# Minibinder mutations against a Paracoccus RelE/ParE family toxin

The target is a type II toxin-antitoxin system RelE/ParE family toxin from Paracoccus, possibly a single domain of it.

Target sequence: MGHILSEPAEEDYLQLYIEGVALFGRRQAEAYLDRLDRVLDLIGDNPLLGAVRGHLPGAPRSHLAGSHVILWDVAPDGTAFILRIRHQREDWQG

Starting binder: MTWRERLLRLYRDFLRALERNRRAVRENPLGSPEAFYDMARAYLAFLRLYRKAERSGDPEGRRAAREFRRPREEAGPAAEEEVHGFLRRQAAA

Computed backbone of the complex, before any changes:
């Protein structure tokens, strides 16, 4: 079990860091990533955590992490496959 | 592979990617987006593993992180500040 970032989620993570450095500096950006990583680990340890978003394609699960929402599916082997890491104010919720 | 071996591998990968980005910038005033993003990804991969080791329930992970601080402090501060510099320039563009 555990978690894996999809390619889109890896890009989301990278852009979050780049923007964080620009807006708040290295220290704050790295602290935010540490918090995000802790939530990702929590999801990997508890893949059935979070709210099911039945209105979205594939009915992914979701959980807040600071100002972002993590979306994931659970693979047959129990792995949390992270689909996206999107800012709460983005029009992704449908 | 041990915690220490994994950390060392990812840090070496980061340093190689950083050097490739340095070279790209020297050779082309506009740099290389591929080299830039490869560098950023390699750095983040290392940072994620390092933080995981620091908080690991496995004492070997925590020990590896503590011991890895010395190599990171010797070569890392300048390299990590350089990554930060590249990131700031990218955001400003």
């Amino acid at each position: 079990m555990g978690h894996i970032l999809s390619e889109p989620a890896e890009e989301d993570y990278l852009q979050l860091y780049i923007e964080g450095v620009a807006l708040f500096g290295r220290r704050q950006a790295e602290a935010y990533l540490d918090r995000l990583d802790r939530v990702l680990d929590l999801i990997g340890d508890n893949p059935l955590l979070g709210a099911v978003r039945g209105h979205l394609p594939g009915a992914p699960r979701s959980h807040l992490a600071g100002s972002h929402v993590i979306l994931w599916d659970v693979a047959p082997d129990g792995t949390a496959f992270i689909l996206r890491i999107r800012h709460q104010r983005e029009d992704w919720q449908g | 592979m041990t915690w220490r071996e994994r950390l060392l591998r990812l840090y070496r990968d980061f340093l190689r990617a950083l050097e490739r980005n340095r070279r790209a910038v020297r050779e082309n005033p506009l740099g290389s987006p591929e080299a830039f993003y490869d560098m950023a990804r390699a750095y983040l991969a290392f940072l994620r593993l390092y933080r995981k080791a620091e908080r690991s329930g496995d004492p070997e992970g925590r020990r590896a992180a503590r011991e890895f601080r010395r190599p990171r402090e010797e070569a890392g501060p300048a390299a990590e500040e350089e990554v930060h510099g590249f990131l700031r320039r990218q955001a400003a563009a």

All structures and effects described here are computed predictions, not measurements.

## The end of binder helix 3 and the middle of helix 2

Trial 1 makes p.Ala91Val in the starting binder, the first template, and is predicted to bind about as well. Alanine in helix 3 rests against the target's Ala22, and valine keeps that contact without finding another partner.

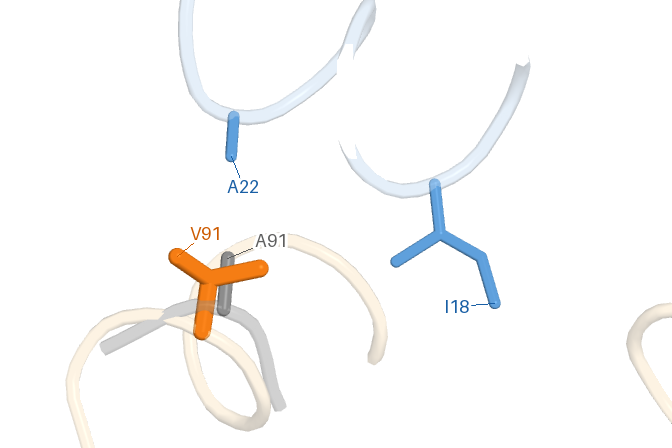
Binder p.Ala91Val near target Ile18 and Ala22, with the old side chain gray, the new one orange and target residues blue. These views use one predicted model apiece and draw its polar contacts as dashes; the text counts only contacts that most of the models share.

In trial 2, p.Arg48His is predicted to bind worse. The template's Arg48 hydrogen-bonds to the target's His3, lies against Tyr13 and forms a salt bridge with Asp37. Histidine is shorter and mostly uncharged, so it probably cannot cover these roles, and the variant has no reliable placement on the target.

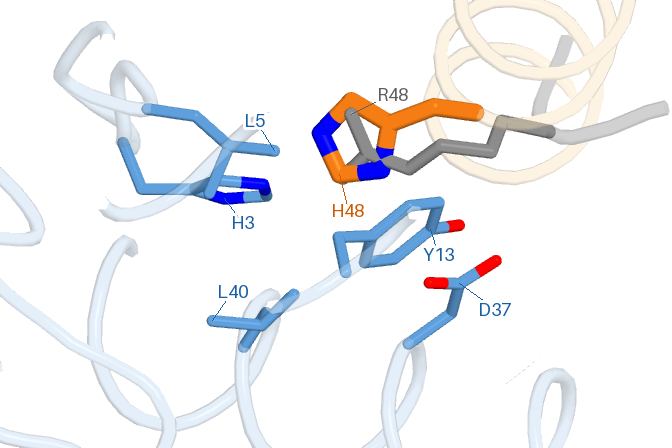
Binder p.Arg48His with target His3, Tyr13 and Asp37.

Trial 3, p.Tyr43Arg, is predicted to bind far worse. The binder's tyrosine leans on the target's Tyr17 and hydrogen-bonds to Glu30. Arginine could in principle pair with that glutamate, yet no convincing complex emerges, which suggests that charge cannot replace the ring.

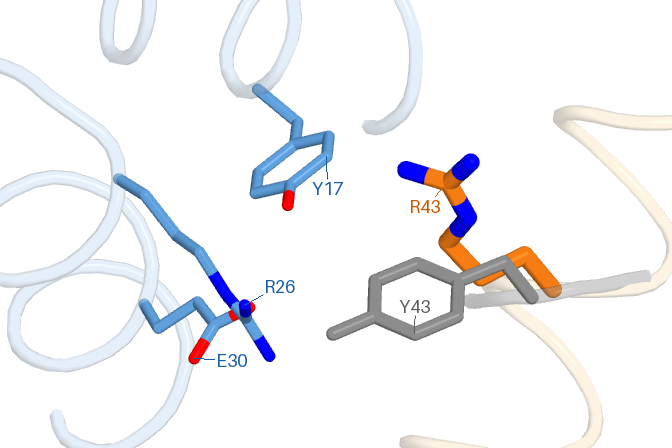
Binder p.Tyr43Arg, overlaid on the template's pose, with target Tyr17, Arg26 and Glu30.

With p.Leu44Trp, trial 4 gives a design predicted to bind far worse. The binder's Leu44 nestles among the target's Tyr13, Leu14 and Tyr17. Tryptophan is also hydrophobic but much larger, and the resulting uncertain docking may reflect a lack of room.

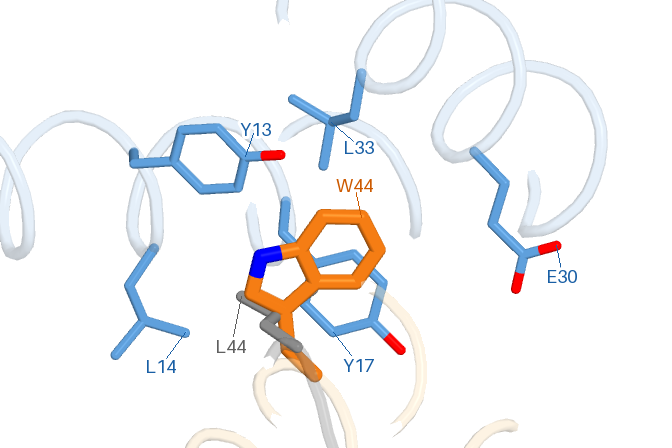
Binder p.Leu44Trp among target Tyr13, Leu14, Tyr17 and Leu33.

## Positions across binder helices 1, 2 and 3

Trial 5, p.Arg88Tyr, leaves predicted binding about the same. Arginine in the binder's helix 3 only grazes the target's Val21, and tyrosine only grazes Ala22, so one marginal contact replaces another.

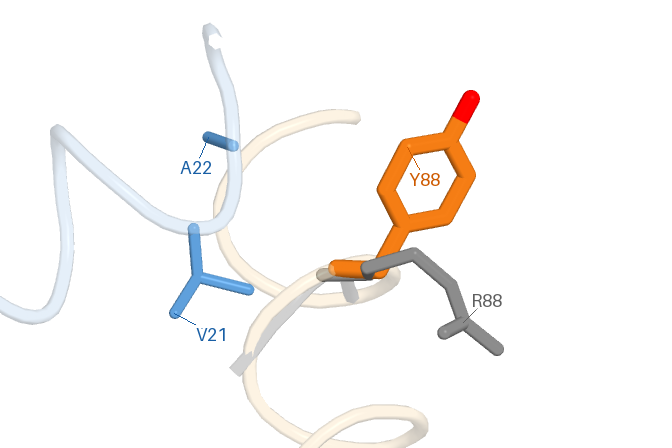
Binder p.Arg88Tyr near target Val21 and Ala22.

In trial 6, p.Leu44Phe is predicted to bind far worse. Leucine's fit against the target's Tyr13, Leu14 and Tyr17 again gives way to an unresolved binding mode. With both aromatics faring alike, the site seems to suit a compact, branched side chain better than a broad, rigid ring.

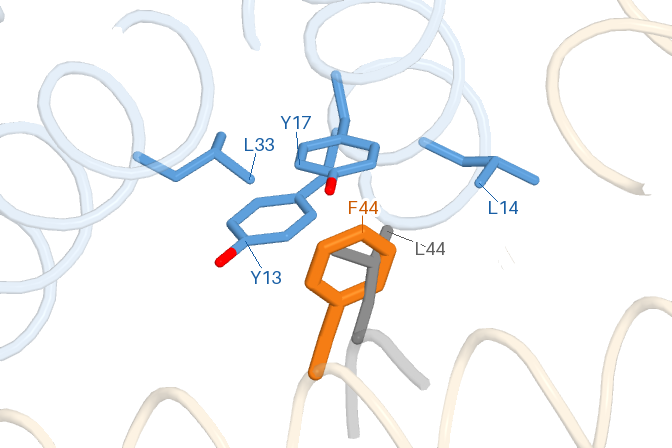
Binder p.Leu44Phe among target Tyr13, Leu14, Tyr17 and Leu33.

Trial 7 introduces p.Val25Ile, with essentially no change in predicted binding. Neither side chain at this position in the binder's helix 1 makes lasting contact with the target.

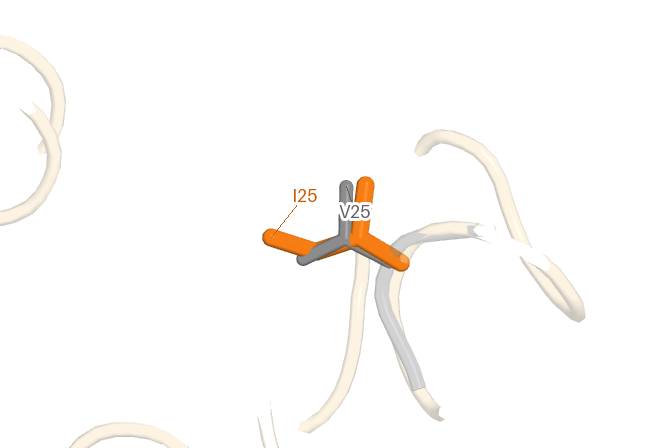
Binder p.Val25Ile, with no target residue near enough to show.

The mutation in trial 8, p.Tyr43Met, is predicted to make the design bind far worse, and it cannot be docked with confidence. Methionine is hydrophobic, but it has neither the flat face that tyrosine lays on the target's Tyr17 nor the hydroxyl that reaches Glu30. Hydrophobicity alone appears insufficient.

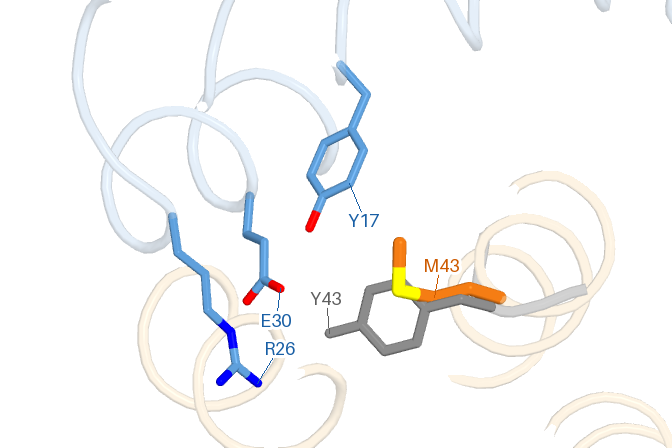
Binder p.Tyr43Met, overlaid on the template's pose, with target Tyr17, Arg26 and Glu30.

In trial 9, p.Leu47Val is predicted to bind much like the template. The binder's leucine touches the target's Glu30, while the shorter valine has no consistent partner. That contact apparently contributes little in this template.

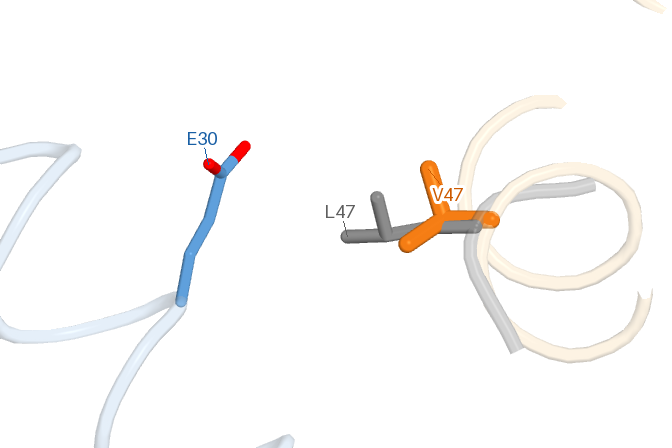
Binder p.Leu47Val near target Glu30.

Trial 10, p.Ala35Lys, is neutral for predicted binding. Neither alanine nor lysine engages the target steadily from this helix 2 position. The binder's Arg41 gains a contact with the target's Leu14, to no evident benefit.

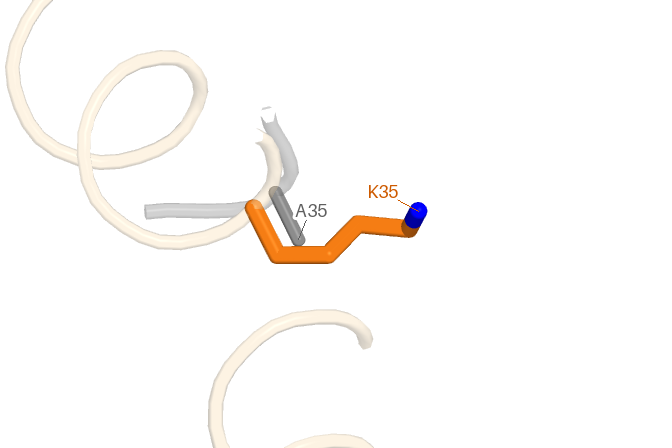
Binder p.Ala35Lys, with no target residue near enough to show.

For trial 11, p.Arg48Gln, the design is predicted to bind worse. Glutamine can form hydrogen bonds, but it lacks the charge and length with which arginine engages the target's Asp37, His3 and Tyr13. As with histidine, the placement becomes uncertain, pointing to a need for a long cation.

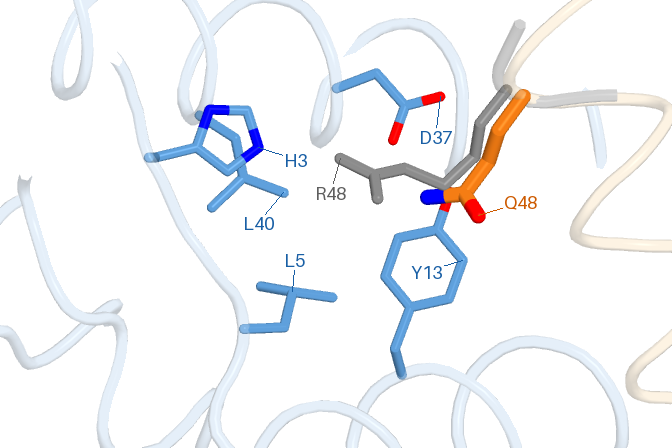
Binder p.Arg48Gln with target His3, Tyr13 and Asp37.

## Facing the target's helix from Glu11 to Ala22

Trial 12 makes p.Tyr37Leu and is predicted to bind about as well as the template. The binder's tyrosine sits against the target's Leu14, whereas leucine just brushes Leu14 and Ile18. The binder's Arg41 also settles onto Leu14, perhaps offsetting the loss.

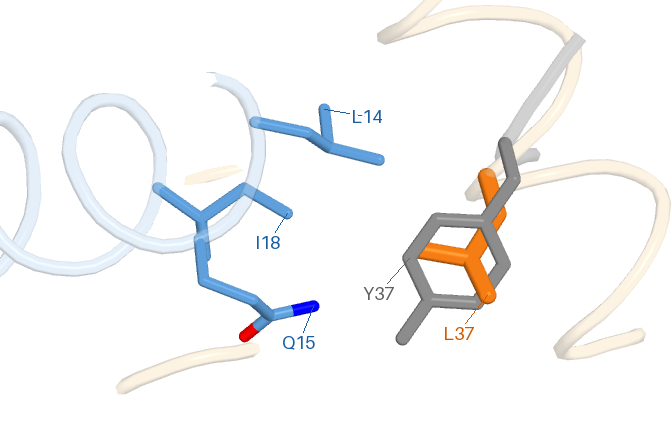
Binder p.Tyr37Leu near target Leu14, Gln15 and Ile18.

In trial 13, p.Tyr43Lys is predicted to bind far worse. The ring contact with the target's Tyr17 and the hydrogen bond to Glu30 give way to an ill-defined complex. Like arginine and methionine, lysine is flexible and non-aromatic, which strengthens the case that the ring matters.

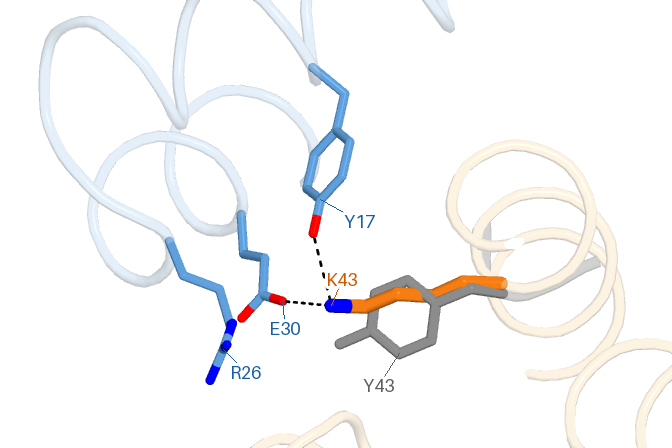
Binder p.Tyr43Lys with target Tyr17, Arg26 and Glu30.

Predicted binding holds steady with p.Arg88Ala in trial 14. Trimming the binder's arginine removes its faint contact with the target's Val21. Since tyrosine is tolerated too, this side chain seems dispensable for the interface.

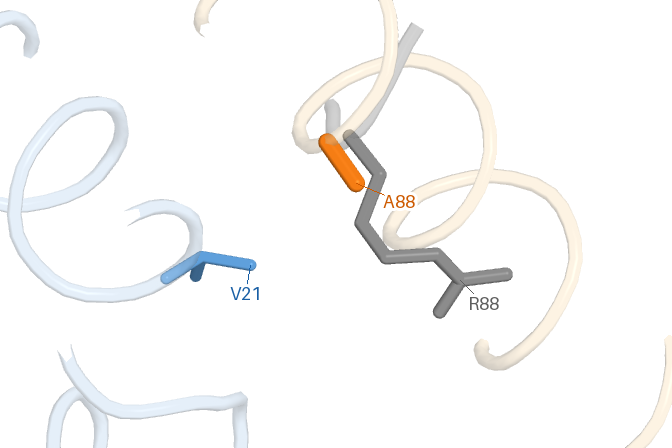
Binder p.Arg88Ala near target Val21.

Trial 15, p.Tyr37Thr, makes no appreciable difference to predicted binding. The small, polar threonine only skims the target's Leu14, where tyrosine made fuller contact. Unlike the binder's Tyr43, this tyrosine can evidently give up its ring.

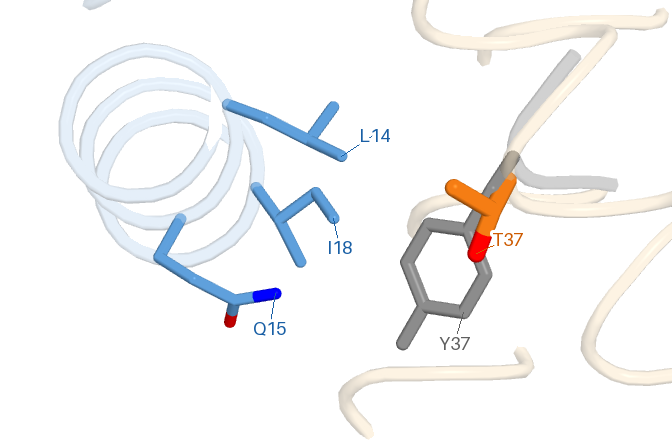
Binder p.Tyr37Thr near target Leu14, Gln15 and Ile18.

## Around the target's Asp34, Ala22, Tyr17 and Leu14

With p.Arg51Leu, trial 16 is predicted to bind far better, and this design becomes the template. The binder's arginine both touches the target's Asp34 and forms a salt bridge with it; leucine keeps only the packing. One helical turn away, the binder's Leu47 gains contacts with the target's Tyr17 and Leu33. Elsewhere, the salt bridge from binder Arg41 to target Glu11 is lost, and binder Ala91 loosens from target Ala22.

Exposed salt bridges often yield little, because both charges must shed water to pair. A compact leucine may let helix 2 seat more closely on the target's hydrophobic residues, although the contacts do not establish this.

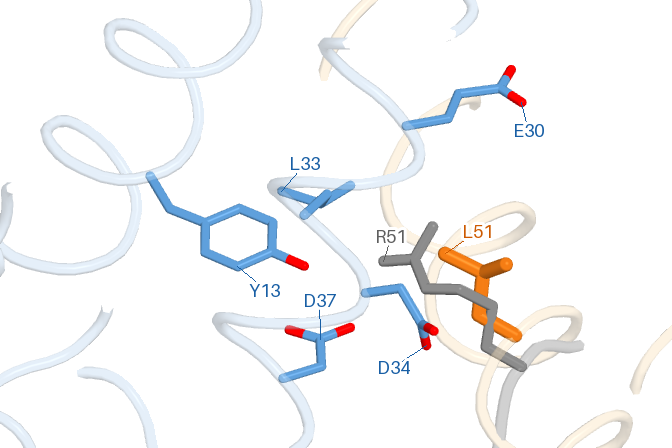
Binder p.Arg51Leu with target Tyr13, Glu30, Leu33, Asp34 and Asp37.

Trial 17 adds p.Ala91Met and is predicted to bind about as well as the new template. The binder's alanine now only brushes the target's Ile18 and Ala22, while methionine makes full contact with both. As with valine earlier, extra hydrophobic bulk here brings no clear gain, so Ala91 stays.

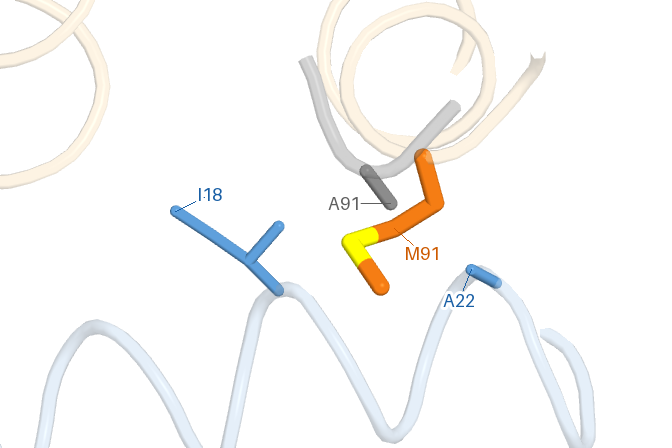
Binder p.Ala91Met near target Ile18 and Ala22.

In trial 18, p.Tyr43Lys, now made alongside Leu51, is again predicted to bind far worse. In this template the tyrosine rests on the target's Tyr17 and hydrogen-bonds to both Arg26 and Glu30. The lysine variant finds no dependable orientation, so Leu51 does not appear to relieve the reliance on Tyr43.

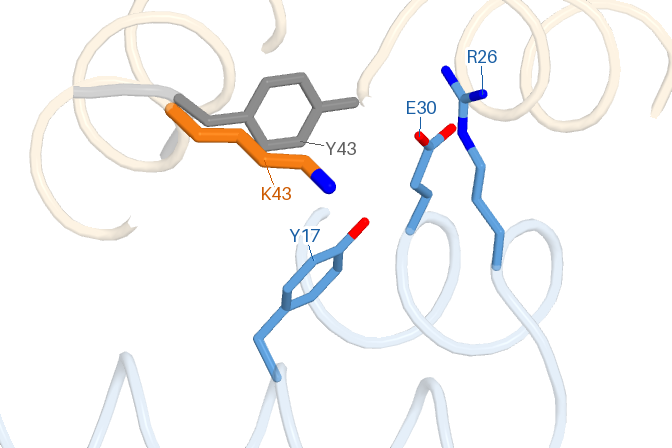
Binder p.Tyr43Lys, overlaid on the template's pose, with target Tyr17, Arg26 and Glu30.

Trial 19, p.Tyr37Arg, is predicted to bind far better and is carried forward. The binder's position 37 trades its contact with the target's Leu14 for a salt bridge with Glu11, the acid that binder Arg41 released in trial 16. Arginine offers a charge that leucine and threonine lack, which may explain why they were neutral, though they were tried on the earlier template.

The binder also shifts on the target. Its Tyr43 now lies against the target's Glu30, its Arg72 forms a salt bridge with Glu30, and its Pro77 meets the target's Arg26. Meanwhile, binder Leu47 leaves target Tyr17 and Leu33, and binder His84 loses a hydrogen bond to Tyr17. The predicted gain may therefore owe something to this rearrangement as well as to the bridge with Glu11.

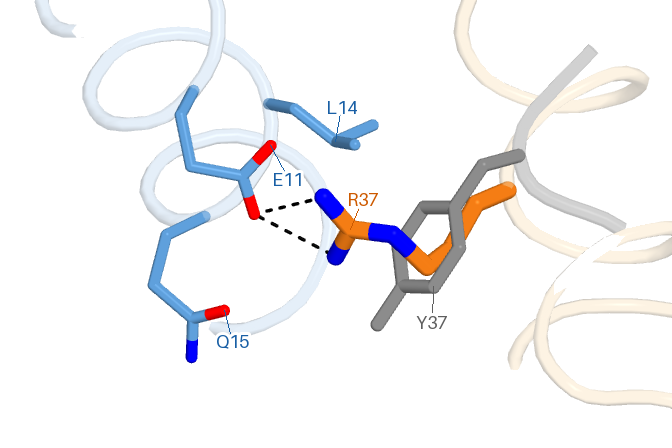
Binder p.Tyr37Arg with target Glu11, Leu14 and Gln15.

## The resulting design and what this target favors

The best design overall is p.Tyr37Arg+p.Arg51Leu. It is predicted to bind far better than the starting binder, with a confidently modelled interface.

Final binder: MTWRERLLRLYRDFLRALERNRRAVRENPLGSPEAFRDMARAYLAFLRLYLKAERSGDPEGRRAAREFRRPREEAGPAAEEEVHGFLRRQAAA

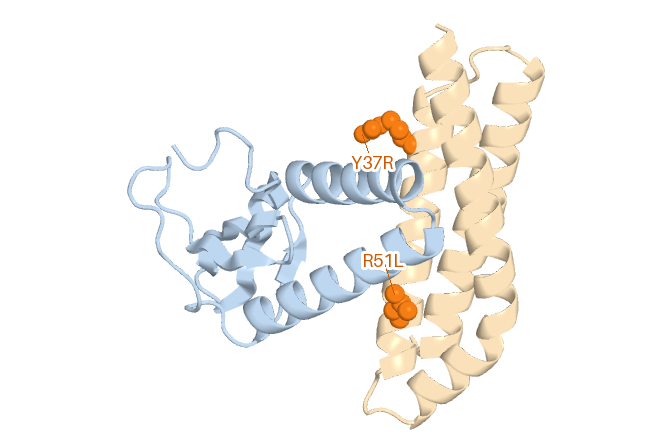
The final complex, with the target pale blue, the binder pale orange and the side chains that differ from the start as orange spheres.

The predictions favor an interface carried by three residues of binder helix 2. Position 43 calls for tyrosine, with its ring on the target's Tyr17 and its hydroxyl at Glu30. Position 44 suits leucine, fitted among the target's Tyr13, Leu14 and Tyr17. Position 48 calls for arginine, reaching the target's His3, Tyr13 and Asp37. The substitutions to avoid are flexible, non-aromatic chains at 43, aromatics at 44 and shorter, neutral residues at 48.

On either side of this core, the predictions favor arginine at binder position 37, paired with the target's Glu11, and leucine at 51, beside Asp34. A nearby target acid is thus not reason enough to choose a positive charge. The final model also has salt bridges from binder Arg55 to target Asp34 and Asp41 and from binder Glu80 to target Arg26. Binder Phe36, Val83 and Leu87 cover the target's hydrophobic stretch of Tyr17, Ile18, Val21 and Ala22. No trial tests these supporting residues directly.

The mutations tried at binder positions 25, 35, 47, 88 and 91 leave predicted binding about the same, even when they add contact. The predictions favor keeping the core intact and tuning the charge and size of the side chains that flank it along helix 2.